Interviewer: This site on the bacterial cell division protein ZapA mixes greasy helical surfaces with charged side chains. How does a binder cover the first while accommodating the second?

The target: MSTSVTLLGNKLNISDDDLSPETIKEAAELAQKEMDALRKALGVQDTLKLAALTMIQIAGRLLELEKKGYSRTAGYSKVVEEMAKKLEDEINA

The starting minibinder, of 81 residues: SSEEEEEKEERLKEFLKEFGEKLIQFFAYKIEFNEKAAMVRENPGGPETEELMKEMKELAEKMEEKAEEMVELLEDYLEKN

Modelled complex:
Amino acid sequence: MSTSVTLLGNKLNISDDDLSPETIKEAAELAQKEMDALRKALGVQDTLKLAALTMIQIAGRLLELEKKGYSRTAGYSKVVEEMAKKLEDEINA
Amino acid sequence: SSEEEEEKEERLKEFLKEFGEKLIQFFAYKIEFNEKAAMVRENPGGPETEELMKEMKELAEKMEEKAEEMVELLEDYLEKN
Repeated sequence: MSTSVTLLGNKLNISDDDLSPETIKEAAELAQKEMDALRKALGVQDTLKLAALTMIQIAGRLLELEKKGYSRTAGYSKVVEEMAKKLEDEINA
Repeated sequence: SSEEEEEKEERLKEFLKEFGEKLIQFFAYKIEFNEKAAMVRENPGGPETEELMKEMKELAEKMEEKAEEMVELLEDYLEKN
């Protein structure tokens, strides 16, 4: 099943057998809100830098799930954070 | 060159499209995880708590998979740019 949504002004078609169209649309709204909040809080206009900051946020959420015992993500959340920091450094270079 | 700048912008747009797809899937699994977490908090030790916890673990694993896919997309983009 494919669901059409908008993120950062781009039309995307999301196909996933495990997710309902209603949940996909809600997720797109949430993702846009989170990215807008990061942009506003940090004054970031560069979309690639915004993607990097979002990756740091994802790393934090994965660490939270690991702390609660729902995920095996200790090494992975650190990799996500490191890659996001590399991207941030290249944007600011 | 102007041609190189257009190619770079097109690669960035393609990256952001794919990244956005995975990001939305990540947040969709998070929404389902949070809904089940709320159900557990409302009825700790209820009759469905064990199944809900199992489903939450599966959703966390799907979130991890999407985060991994986003890292791979980012790595591929950085190698080309």

Designer: We can compare binder mutants with the running best. All structures and binding effects here are computed, not measured.

Interviewer: I need a binder at least as good as the starting design. Does L23A with N34Q clear that bar?

Designer: No, it is predicted to fall far short. Binder Leu23, in the first helix, rests against target Ala31 and Thr54, and alanine loses both. Position 34 has no steady contact either way, so lost packing is the likelier cause, though neither mutation is tested alone.

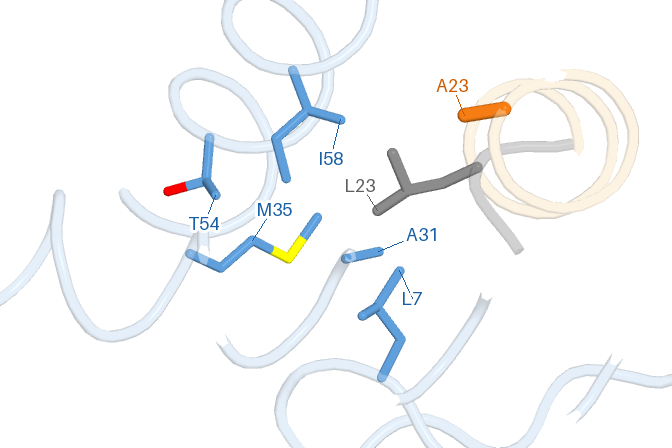
L23A near target Ala31 and Thr54, with the old side chain gray, the new orange and target residues blue. Dashes in these pictures mark polar contacts in a single prediction; the text follows the consensus of the predictions, so the two can differ.

Interviewer: Does A28N leave binding unchanged?

Designer: No, predicted binding drops sharply. Binder Ala28 sits against target Leu19, and with asparagine no reliable complex emerges. A larger, polar group probably fits poorly there.

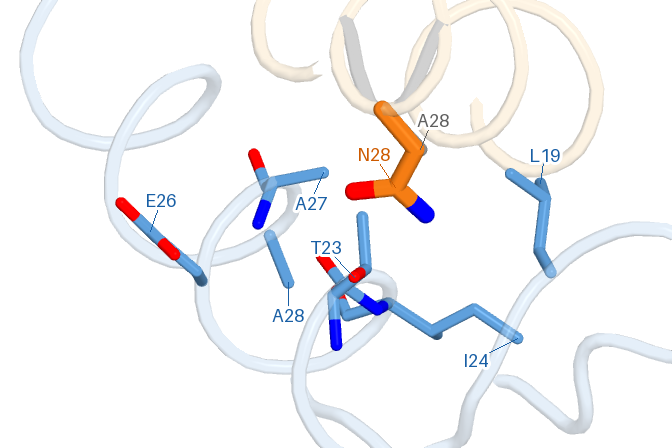
A28N laid onto the earlier pose, near target Leu19, Thr23 and Ile24.

Interviewer: Your verdict on A28R with M63Q: help, hindrance or neither?

Designer: A major hindrance, as modelled, and the binder's placement is uncertain. Arginine may crowd the spot beside target Leu19, while glutamine replaces a greasy methionine that meets target Leu65. Either could contribute.

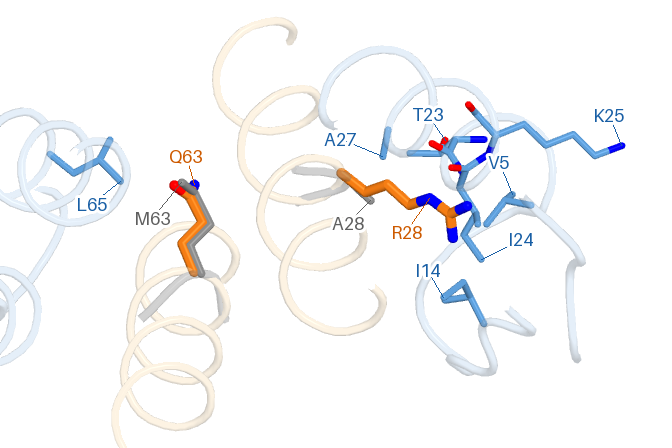
A28R and M63Q laid onto the earlier pose, near target Ile24, Ala27 and Leu65.

Interviewer: So if I introduce I31E and E64N, does binding go down?

Designer: Yes, the prediction drops. Binder Ile31 lies across target Glu26, Ala27 and Leu30. Glutamate keeps only Leu30 and brings its negative charge near Glu26, plausibly causing repulsion. In the binder's second helix, Asn64 trades packing on target Leu62 and Thr73 for a hydrogen bond to Ser71.

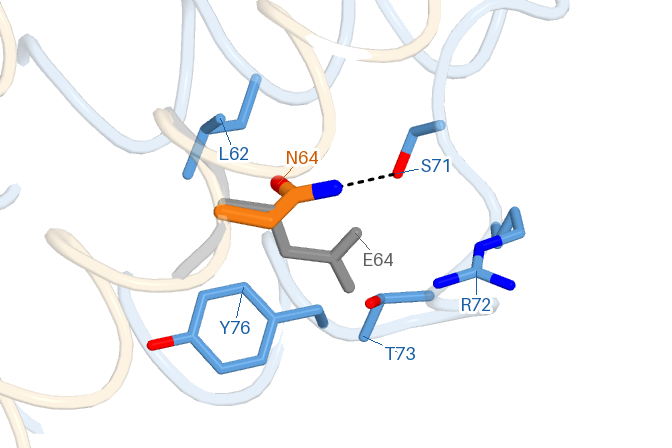
E64N near target Leu62, Ser71 and Thr73.

Interviewer: Does F26P with M70T match the running best?

Designer: No, it is predicted to fall well below. Binder Phe26 loses target Ile58 and Arg61, and binder Met70 loses target Met55 and Ile58. Proline can also disrupt a helix, so lost packing and backbone strain may both matter.

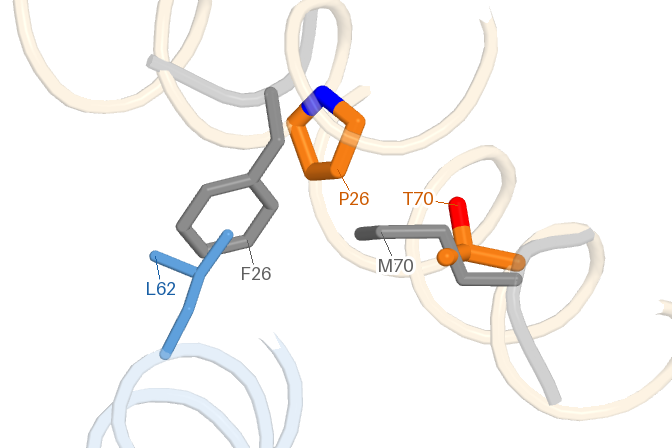
F26P and M70T near target Leu62, with the old binder laid onto the new pose.

Interviewer: Does A28P leave binding as it is?

Designer: No, expected binding falls steeply. Alanine's contact with target Leu19 gives way to no dependable arrangement. Since asparagine and arginine also fare badly, I infer that this position needs something small and helix-friendly.

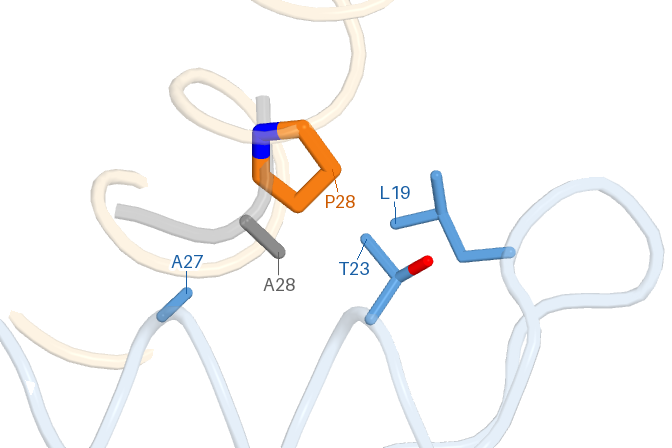
A28P near target Leu19, Thr23 and Ala27.

Interviewer: Is A67E a help, a hindrance or neither?

Designer: A large predicted hindrance. Binder Ala67 touches target Tyr76 and makes a backbone hydrogen bond to it. Glutamate loses that bond, though it gains target Leu62 and a salt bridge with Arg72. Binder Met70 also leaves target Ile58, suggesting that the extra bulk disturbs nearby packing.

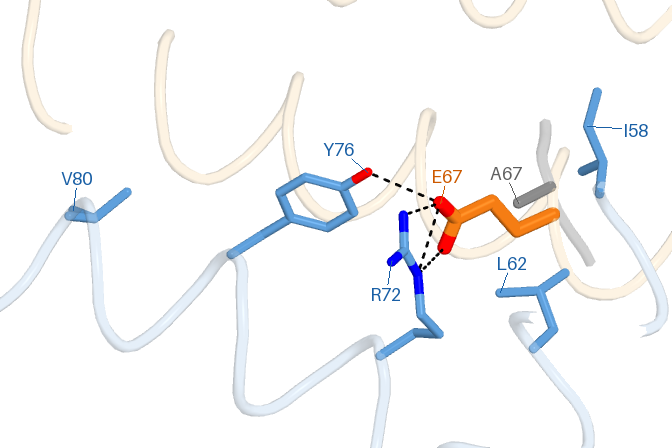
A67E near target Leu62, Arg72 and Tyr76.

Interviewer: If I introduce K57Q, does binding go down?

Designer: No, predicted binding goes up, and this becomes the running best. Binder Lys57 only grazes Tyr70 in a target loop, whereas glutamine settles against it. A neutral amide may suit that ring better here. Binder Phe26 and Leu74 also pick up target Leu62 and Ala52, respectively.

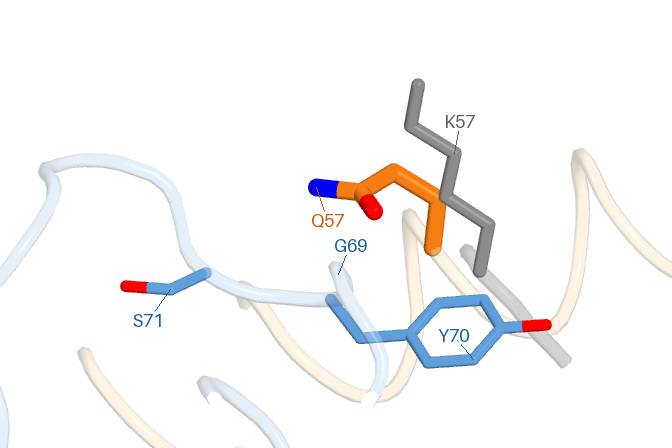
K57Q near target Gly69, Tyr70 and Ser71.

Interviewer: Does F26V with A67W clear the new bar?

Designer: No, the model puts it far below. Binder Val26 keeps target Leu62 but loses Ile58. Ala67 only brushes the target, while Trp67 reaches its Ala59, Leu63, Tyr70 and Tyr76. The binder shifts, pulling its Phe19 off target Ala51. Tryptophan may be too bulky, though valine could share the blame.

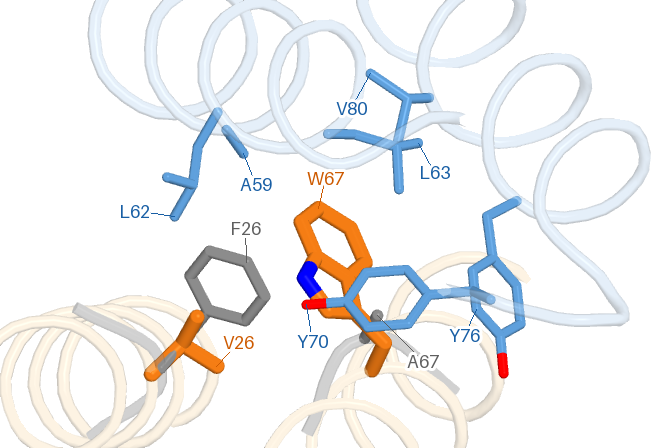
A67W and F26V near target Leu62, Leu63 and Tyr76, with the old binder laid onto the new pose.

Interviewer: Does V71F leave binding unchanged?

Designer: Yes, essentially, in the prediction. Either side chain meets target Met83, so the ring seems tolerated without adding anything useful. Valine stays.

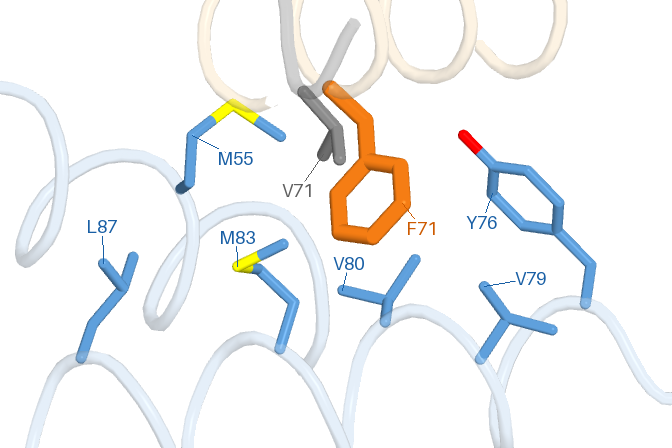
V71F near target Val80 and Met83.

Interviewer: What is your verdict on L12F?

Designer: Neither help nor hindrance, as computed. Binder Leu12 skims target Leu48, and phenylalanine lies against both Thr47 and Leu48. Binder Glu64 meanwhile loses target Leu62. The added contact brings no clear gain, so leucine stays.

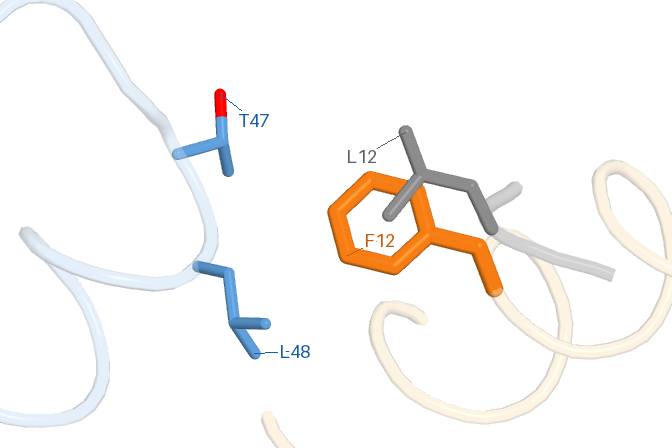
L12F near target Thr47 and Leu48.

Interviewer: With E64K and L74A, does binding go down?

Designer: No, it is predicted to hold steady, and neither is kept. Binder position 64 swaps its hydrogen bond from target Ser71 to Thr73. Binder Leu74 touches target Leu48, Ala52, Met55 and Leu87, while alanine keeps Met55 and adds Met83. Both positions may be forgiving, or the effects may cancel.

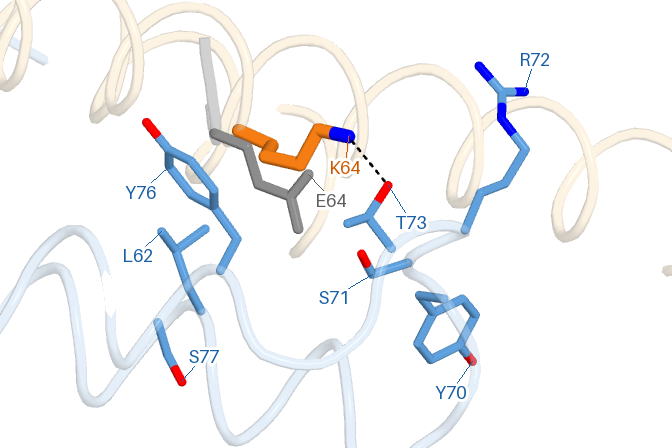
E64K near target Ser71, Thr73 and Tyr76.

Interviewer: Is L74R at least as good as the running best?

Designer: No, it is expected to be far weaker. Arginine leaves leucine's greasy patch for target Ile56, Ala59 and Gly60, hydrogen bonding to the Ile56 backbone. Given the alanine mutant, a long, charged side chain seems more troublesome than losing leucine itself.

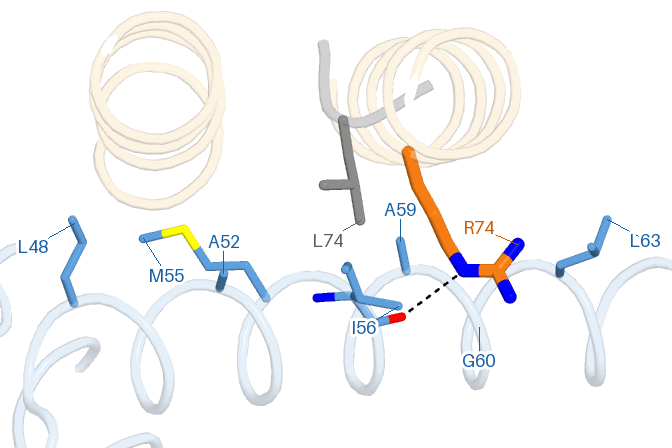
L74R near target Met55, Ile56 and Ala59.

Interviewer: Do F33M and Y77E leave binding unchanged?

Designer: Yes, the prediction is about level. Binder Met33 keeps phenylalanine's partners, target Leu65 and Tyr70, and binder Glu77 still touches target Leu48. Neither ring appears essential, but the running best retains both.

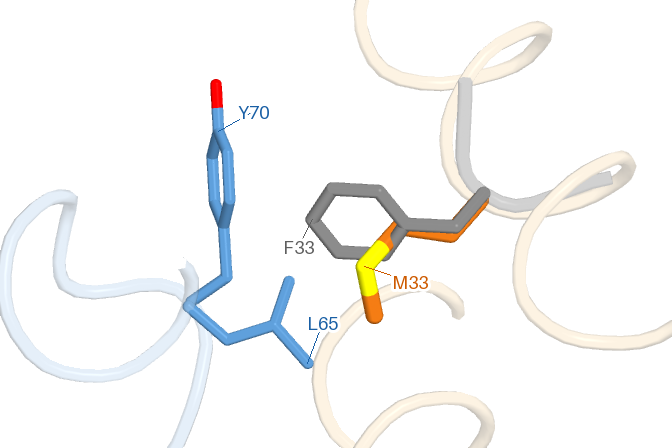
F33M near target Leu65 and Tyr70.

Interviewer: Does I31A help, hinder or neither?

Designer: It hinders predicted binding. Binder Ile31 spans target Thr23, Glu26, Ala27 and Leu30, and alanine holds none of them steadily. Together with the glutamate mutant, this suggests a need for nonpolar reach.

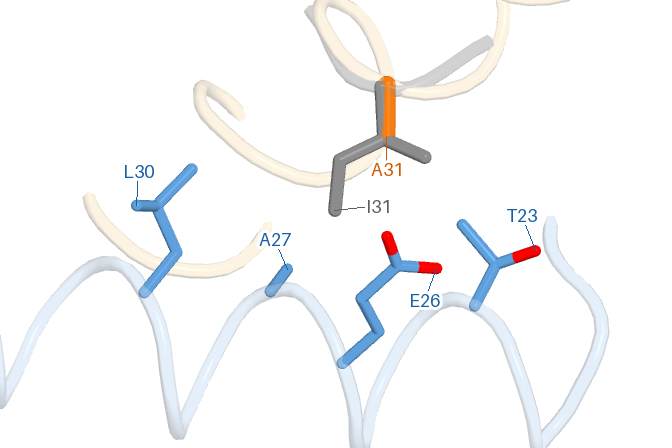
I31A near target Thr23, Glu26, Ala27 and Leu30.

Interviewer: And if I introduce Q25H and E32L, does binding go down?

Designer: No, it rises in the model, and both are kept. Binder Gln25 makes only glancing contact in the running best, whereas histidine lies against target Asp16 and hydrogen bonds to it. Leu32 rests on target Thr23, which glutamate hardly reaches, and removes a negative charge near target Asp18. Either mutation, or both, may be responsible.

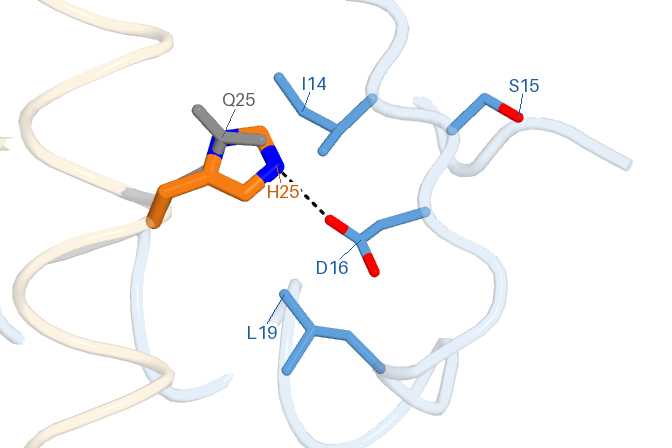
Q25H near target Ile14, Ser15 and Asp16.

Interviewer: Which design is best overall?

Designer: The one carrying K57Q, Q25H and E32L. It is predicted to bind far better than the start, with a confidently modelled interface.

Its sequence: SSEEEEEKEERLKEFLKEFGEKLIHFFAYKILFNEKAAMVRENPGGPETEELMKEMQELAEKMEEKAEEMVELLEDYLEKN

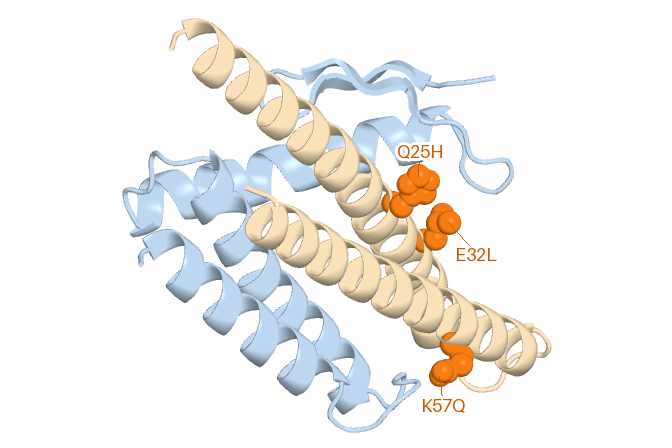
The final complex, with the target pale blue, the binder pale orange and the changed side chains as orange spheres.

Interviewer: What does this target want from a binder?

Designer: The predictions favor nonpolar coverage of its helices. Binder Ile31 matters, and Leu23, Phe26 and Met70 probably do, though those change only in paired mutants. Binder Phe19 and Phe27 extend that surface but are untested. Alanine is favored at binder positions 28 and 67, and an uncharged, nonpolar residue at 74.

Near the target's loops, the predictions favor binder Gln57 against target Tyr70, and the pair His25 and Leu32 against target Asp16 and Thr23. Binder positions 12, 33, 71 and 77 look tolerant. Avoid proline in the first helix, bulk at the two alanines, arginine at 74 and probably negative charge at 31. A new salt bridge or hydrogen bond does not, in these models, make up for disturbed packing.